Ranking variants of a minibinder against a nuclear transport factor 2 family protein

The target was a nuclear transport factor 2 family protein from Gammaproteobacteria. The site on it consisted mostly of β-strands, with contributions from helices and loops, and mixed aromatic and aliphatic side chains with histidines and charged residues. All structures and binding outcomes described here were computed predictions, and none was measured experimentally.

The target sequence was: MMKPTNWPRFSTLSPESSAIATAQAFIDAFNSQDHERLARTLNYPHTRLALGHFRTFDSAQESVAASTSAEPRLADEDWHHSVIAEIESVHVGADKVHLAMTVERCHENGMVYNTFDTLWIATFDQNHWGIKFRSSFLR

The starting binder, 68 residues long, was: QPPPKTPKQLLEQLFTMEWLNWLERRAERNGSESGVRNIRLMKRIFASPKDGADADVAADADADAAAI

The predicted pose of the binder on its target:
């Protein structure tokens, strides 16, 4: 099937749609283990809360290093892919959206072995929608 | 906005107490004990009149770095 020749010249997404698209792009990059693409879905400084501790990544290079160092732990779990099971915009502003999500980690056969409640905050910084803050809590 | 210097400043830039309360209720509905604990920690830091928490214990925090 050919693409339509009349593709829209201007494409505008609402803040909510842009934030949801950004979260999906993050999950897609994470599932591909494409750490450079993953880093481009973030806004910097990027802060993550896990296990009661805050970590701030000041650059894409730091994000790539963290994602790379995490590969053995994912392999030890027999992780294959993650799925967004639920996503809800909790607050929608012009340049900041809070996403409450449920994310499932799956084995290759599709079995869900961990479920996380997550809070992500997407922001529009320097003409770029990116995840500025993320947290995850094992259910 | 200037970069936050403390966890309290970070939380004030990103949240309101109303949103933290909503997140706590969501974690409770989902049965997430770890979520409730972490959101309550965030609420304590947010409401504190001064920074009383140690913030820079980093080594094992990356156990969930491969997560979302």
């Amino acid at each position: 099937m050919m693409k339509p020749t009349n593709w829209p010249r201007f494409s505008t997404l609402s803040p909510e749609s842009s934030a949801i698209a950004t979260a999906q792009a993050f999950i897609d990059a994470f599932n591909s283990q494409d750490h450079e693409r993953l880093a481009r879905t973030l806004n910097y400084p990027h802060t993550r809360l896990a296990l009661g501790h805050f970590r701030t990544f000041d650059s894409a290079q730091e994000s790539v290093a963290a994602s790379t160092s995490a590969e053995p732990r994912l392999a030890d779990e027999d992780w294959h892919h993650s799925v967004i099971a639920e996503i809800e915009s909790v607050h929608v502003g012009a340049d900041k959206v809070h996403l409450a999500m449920t994310v499932e980690r799956c084995h290759e056969n599709g079995m869900v072995y961990n479920t996380f409640d997550t809070l992500w905050i997407a922001t529009f910084d320097q003409n770029h929608w990116g995840i500025k803050f993320r947290s995850s809590f094992l259910r | 906005q200037p970069p936050p210097k403390t966890p309290k400043q970070l939380l004030e830039q990103l949240f309101t107490m109303e949103w933290l309360n909503w997140l706590e209720r969501r974690a409770e509905r989902n049965g997430s004990e770890s979520g409730v604990r972490n959101i309550r920690l965030m609420k304590r830091i947010f409401a504190s009149p001064k920074d009383g928490a140690d913030a820079d214990v980093a080594a094992d925090a990356d156990a969930d770095a491969a997560a979302i």

The starting design could not be placed on the target with confidence. Each trial made one mutation in the best design so far, called the reference, and compared the variant with it.

Trial 1 made V57A in a binder loop and left predicted affinity about the same. Alanine removed the branching of Val57, but the binder's placement was uncertain with either residue, so there were no reliable contacts to compare. The starting design remained the reference.

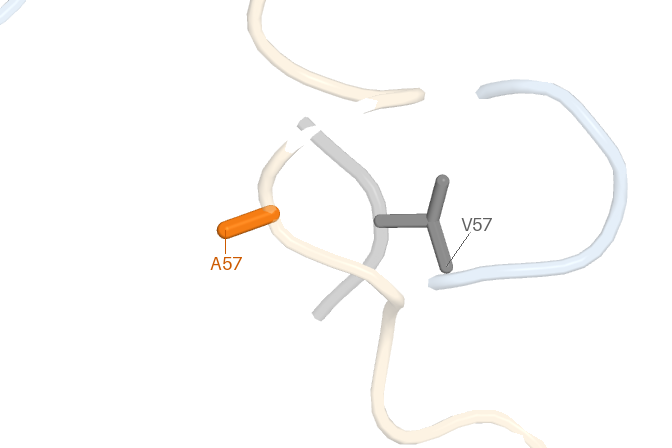
V57A, with the old binder laid onto the new pose, the old side chain gray and the new one orange; target residues are blue in close-ups, though none is near enough to be drawn here. In every panel, a dashed line is a polar contact in that particular model; only those that persist from model to model count as bonds in the text.

Trial 2, S34V in the binder's third helix, ranked about level with the reference and was not kept. Exchanging a small hydroxyl side chain for a branched hydrophobic one left the pose unresolved.

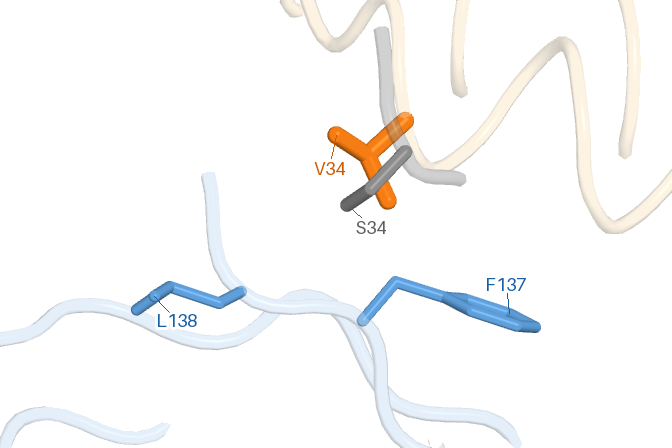
S34V, with target residues Phe137 and Leu138.

In trial 3, L14M in the first helix made no appreciable difference in silico and was set aside. Methionine is about as large as leucine and more flexible, and neither gave the binder a well-defined position.

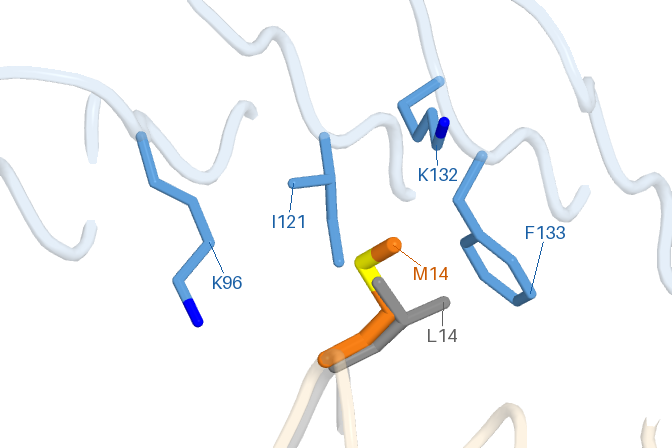
L14M, with target residues Lys96, Ile121, Lys132 and Phe133.

Trial 4 tested V57L, and the ranking again held steady. The longer loop side chain grazed the target's Phe54 and Arg55, apparently too lightly to matter. Neither shrinking nor enlarging Val57 had displaced the reference.

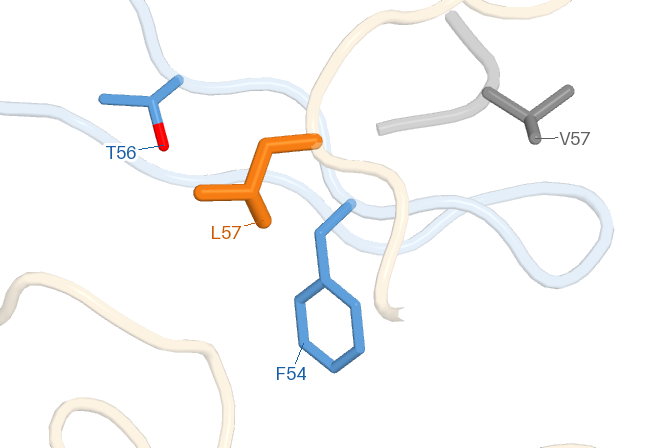
V57L, with the old binder laid onto the new pose and target residues Phe54 and Thr56.

The loop mutation A58E, in trial 5, was predicted to bind about as well as the reference and was dropped. Glutamate can form salt bridges, but the pose stayed too uncertain to assign it a partner.

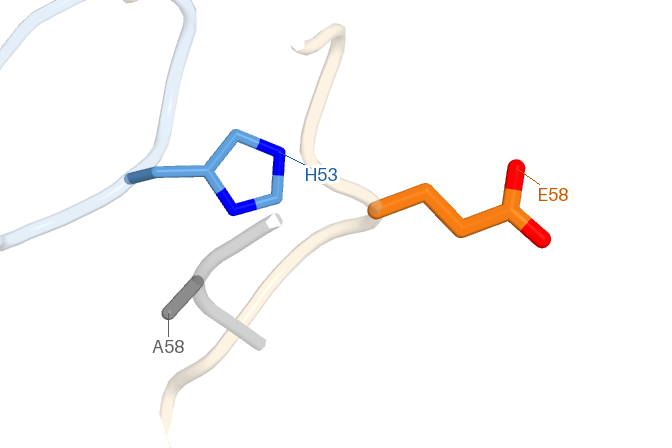
A58E, with the old binder superimposed on the new pose and target residue His53.

Trial 6 introduced A67W in the loop at the binder's C-terminus, with little change in predicted affinity. Whereas Ala67 had no dependable placement, the tryptophan lay against the target's Phe30, Arg48, Ser67 and Ala70. New contacts alone thus did not guarantee a higher rank, and the mutation was not retained.

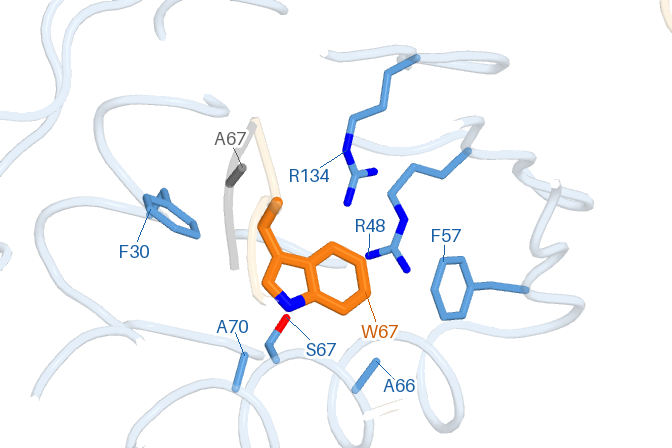
A67W, with target residues including Phe30, Arg48, Ser67 and Ala70.

With L10V in the first helix, trial 7 neither outperformed nor underperformed the reference in silico. Valine is shorter than leucine and generally less suited to a helix, but neither version had a trustworthy pose in which to judge that difference. Leu10 stayed.

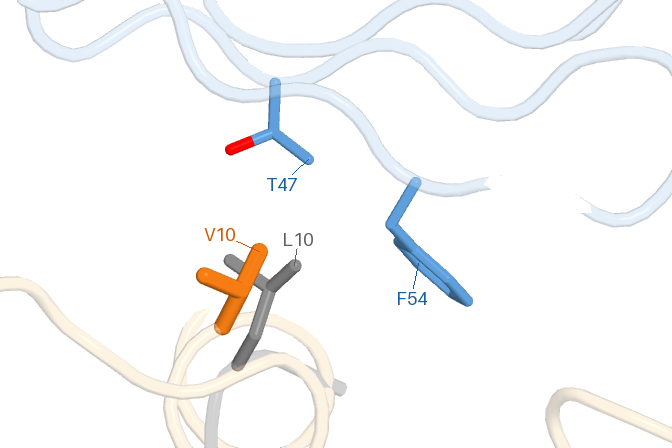
L10V, with target residues Thr47 and Phe54.

Trial 8 placed D64Y in the fourth helix and ranked about the same. Trading a negative charge for an aromatic ring did not settle the binder on the target, and the reference was unchanged.

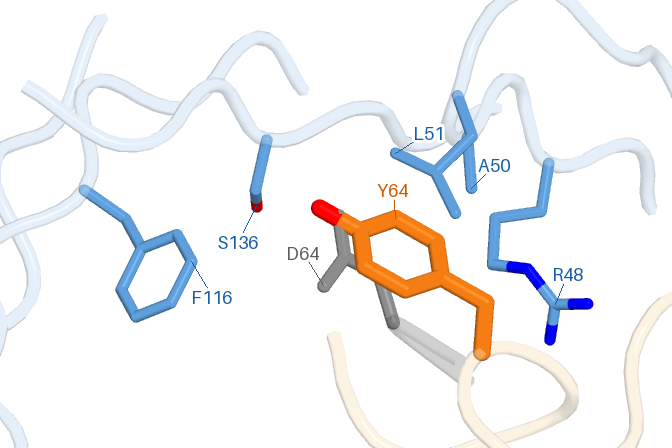
D64Y, with target residues Arg48, Ala50, Leu51, Phe116 and Ser136.

In trial 9, D64A likewise left predicted affinity essentially where it was, and it was not adopted. The pose was uncertain whether binder position 64 was acidic, aromatic or small. Such ties said little about what the position would need in a well-defined complex.

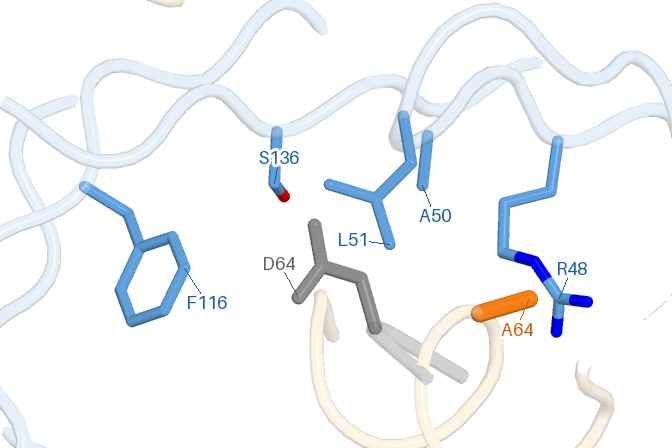
D64A, with target residues Arg48, Ala50, Leu51, Phe116 and Ser136.

Trial 10, A63V in the same helix, brought no real change in rank. The valine made only glancing contact with the target's Arg48, and the starting design remained the reference.

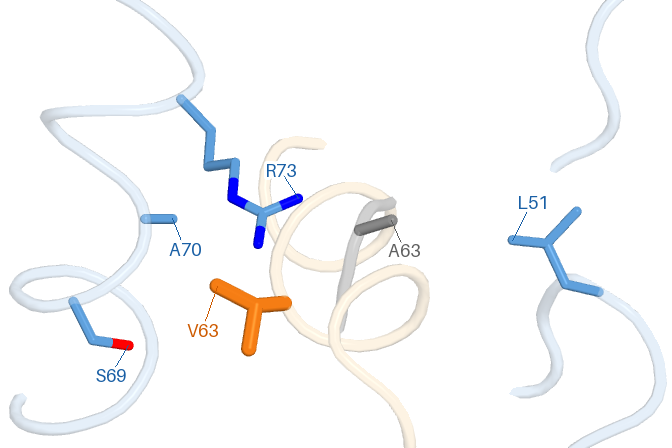
A63V, with target residues Leu51, Ser69, Ala70 and Arg73.

Trial 11 made W19Q in the second helix, and predicted affinity increased greatly. With Trp19 the binder had lacked a reliable pose. Gln19 rested against His91, on a strand of the target, and formed a hydrogen bond to it. A glutamine amide can donate or accept hydrogen bonds, which suits a histidine neighbor, and it needs much less room than an indole ring. The gain may have come from the new bond, from removing bulk that obstructed docking, or from both, and this trial could not separate them. The W19Q variant became the reference.

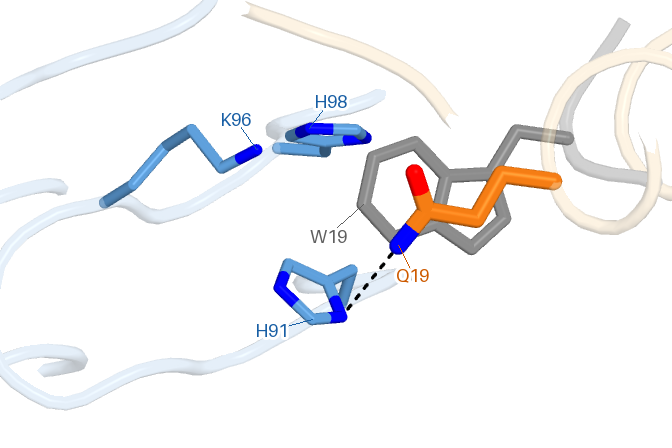
W19Q, with target residues His91, Lys96 and His98.

In trial 12, L23M, one turn farther along the second helix, was predicted to bind worse. Leu23 had packed against the target's Leu119. Methionine kept that contact and also reached target Ala100, while binder Val57 gained contact with target His53. These additions did not explain the decline, although the cost of ordering a more flexible side chain may have contributed. The mutation was discarded.

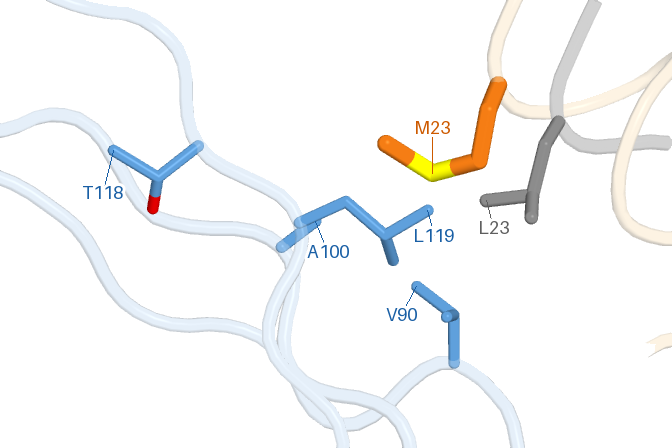
L23M, with target residues Val90, Ala100, Thr118 and Leu119.

Trial 13, A55Y in a loop, ranked alongside the reference and was not carried forward. Neither alanine nor tyrosine made persistent contact with the target. Elsewhere, the hydrogen bond from binder Gln19 to target His91 disappeared without an evident penalty, suggesting that the benefit of W19Q did not rest on that bond alone.

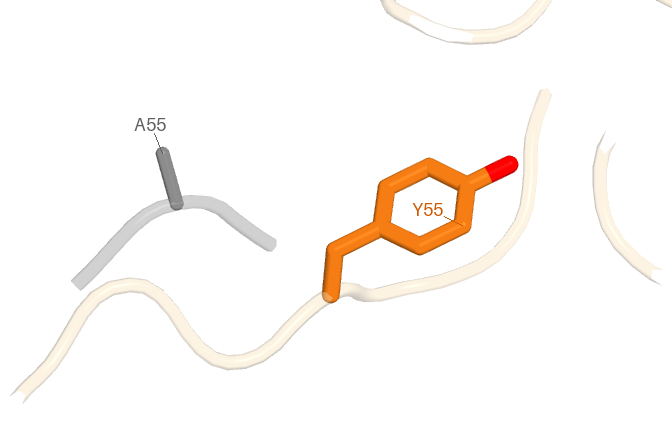
A55Y, with the old binder laid onto the new pose and no target residue close enough to be drawn.

Trial 14 introduced A65F in the fourth helix, and the modelled interface deteriorated. Ala65 had only brushed the target's Ala70 and Arg73. Phenylalanine lay against target Arg55 instead, and binder residues 64 and 65 both gained backbone hydrogen bonds to target Arg48. The change of partners suggested that the ring shifted this segment into a less favorable arrangement, though the contacts themselves showed no clear defect. Ala65 was retained.

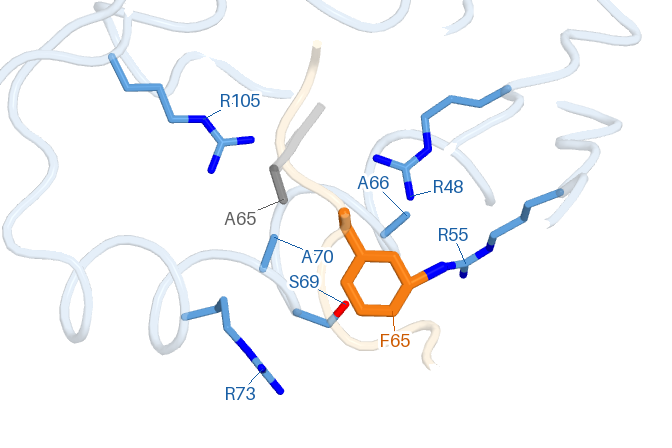
A65F, with target residues including Arg48, Arg55, Ala70 and Arg73.

The S34I variant of trial 15 underperformed in silico and was rejected. In the reference, binder Ser34 formed a hydrogen bond to the backbone of Leu138 in a target loop. Isoleucine packed against the adjacent Phe137 but had no hydroxyl with which to keep that bond, and the hydrophobic contact probably failed to compensate. Valine also lacks a hydroxyl, but S34V had been tested before the binder had a settled pose, when there may have been no stable bond to lose.

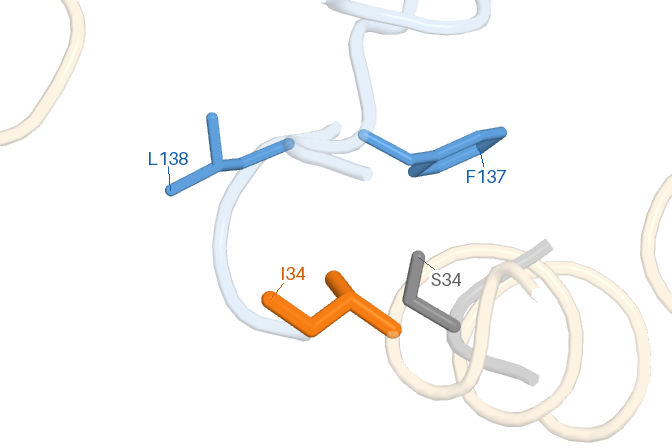
S34I, with target residues Phe137 and Leu138.

Trial 16 made P7I in the first helix and ranked higher than the reference. Both proline and isoleucine lay against the target's Phe54, so the contact changes appeared elsewhere. Binder Trp22 now packed against target His91, binder Asn38 against target Leu49, and binder Leu41 against target Phe54. Isoleucine offers an aromatic ring a larger hydrophobic surface and lifts proline's backbone constraint, which may have let the helices seat more fully. The hydrogen bond between binder Gln19 and target His91 was lost, another sign that it was dispensable. P7I/W19Q became the reference.

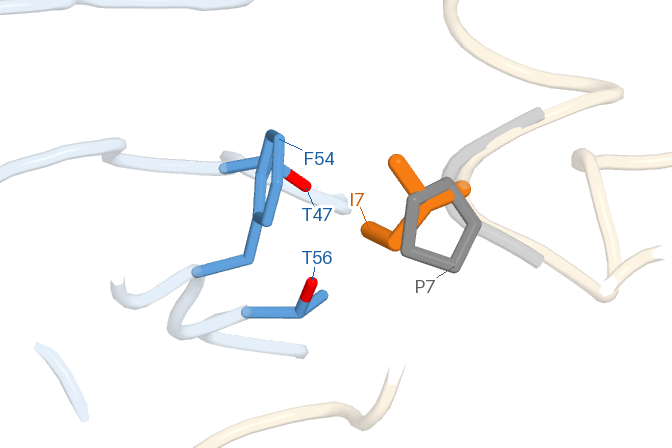
P7I, with target residues Thr47, Phe54 and Thr56.

In trial 17, L14A in the first helix decreased predicted affinity sharply. Leu14 had packed against the target's Ile121 and Phe133 and made backbone hydrogen bonds to its Lys96 and His98. With alanine, the binder could no longer be placed confidently. Alanine has the same backbone groups, so the likely cause was loss of the leucine side chain as a hydrophobic anchor on the strands. The earlier tie for L14M was compatible with this reading, since methionine preserved the bulk, although that binder had no firm pose to lose. Leu14 was kept.

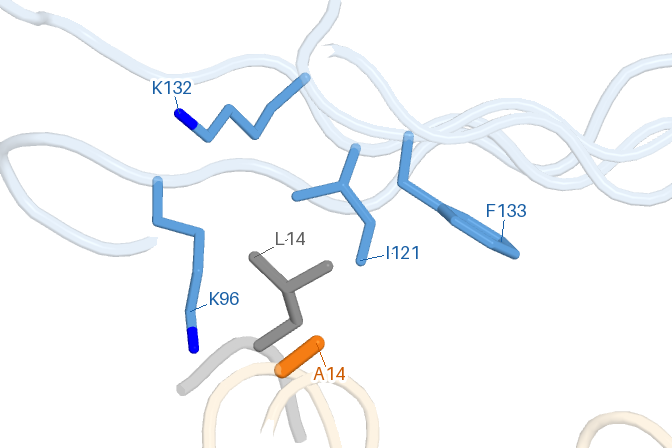
L14A, with target residues Lys96, Ile121, Lys132 and Phe133.

Trial 18 introduced L23W in the second helix, and the modelled interface improved. Where leucine had contacted only the target's Leu119, tryptophan also covered Val90, Leu99 and Ala100 and formed a hydrogen bond to His98. Elsewhere, hydrogen bonds appeared from binder Asn30 to target Asp117 and from binder Ser34 to the backbone of target Phe137, while binder Leu14 lost its backbone bond to target Lys96. Because methionine had ranked lower at this position, extra reach alone seemed insufficient. A broad, rigid ring carrying a hydrogen bond donor probably better suited this hydrophobic patch bordered by histidine. The mutation was kept.

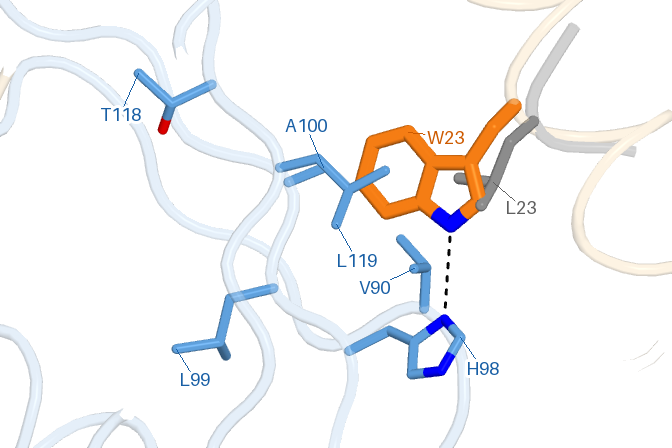
L23W, with target residues Val90, His98, Leu99, Ala100, Thr118 and Leu119.

The best design overall was P7I/W19Q/L23W, which ranked far higher than the start and had a confidently predicted interface.

Its sequence was: QPPPKTIKQLLEQLFTMEQLNWWERRAERNGSESGVRNIRLMKRIFASPKDGADADVAADADADAAAI

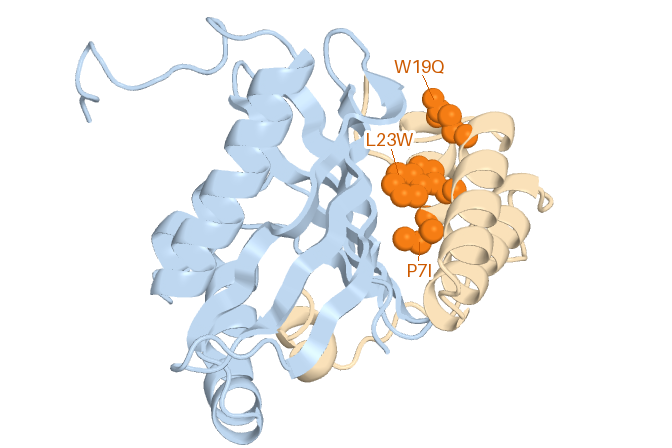
The whole final complex, with the target pale blue, the binder pale orange and the side chains that differ from the start as orange spheres.

Taken together, the predictions favored a binder that laid substantial hydrophobic side chains across the target's strands. Binder Leu14 and Phe15 covered target Ile121 and Phe133, and binder Trp23 spanned the patch around target Val90 and Leu119. Binder Ile7, Leu41 and Ile45 gathered around target Phe54, while binder Ile68 met target Phe26, Phe30, Val103 and Trp120. Of these binder positions only 7, 14 and 23 were varied, so the roles of the others rested on the modelled structure alone.

Polar contacts complemented this packing. Binder Ser34 bonded to the backbone of the target's Phe137 and Leu138, and binder Asn30 and Asn38 bonded to target Asp117 and Ser135, respectively. Salt bridges joined binder Arg26 to target Glu88 and binder Asp64 to target Arg48, although no trial established their contribution.

For a binder to this target, the predictions therefore favored isoleucine over proline at position 7, a leucine-sized hydrophobic residue at 14, glutamine over tryptophan at 19, a large aromatic residue able to donate a hydrogen bond at 23, and a small hydroxyl side chain at 34. They argued against trimming position 14 to alanine, putting methionine at 23, trading the hydrogen bond at 34 for hydrophobic packing, or placing a bulky phenylalanine at 65.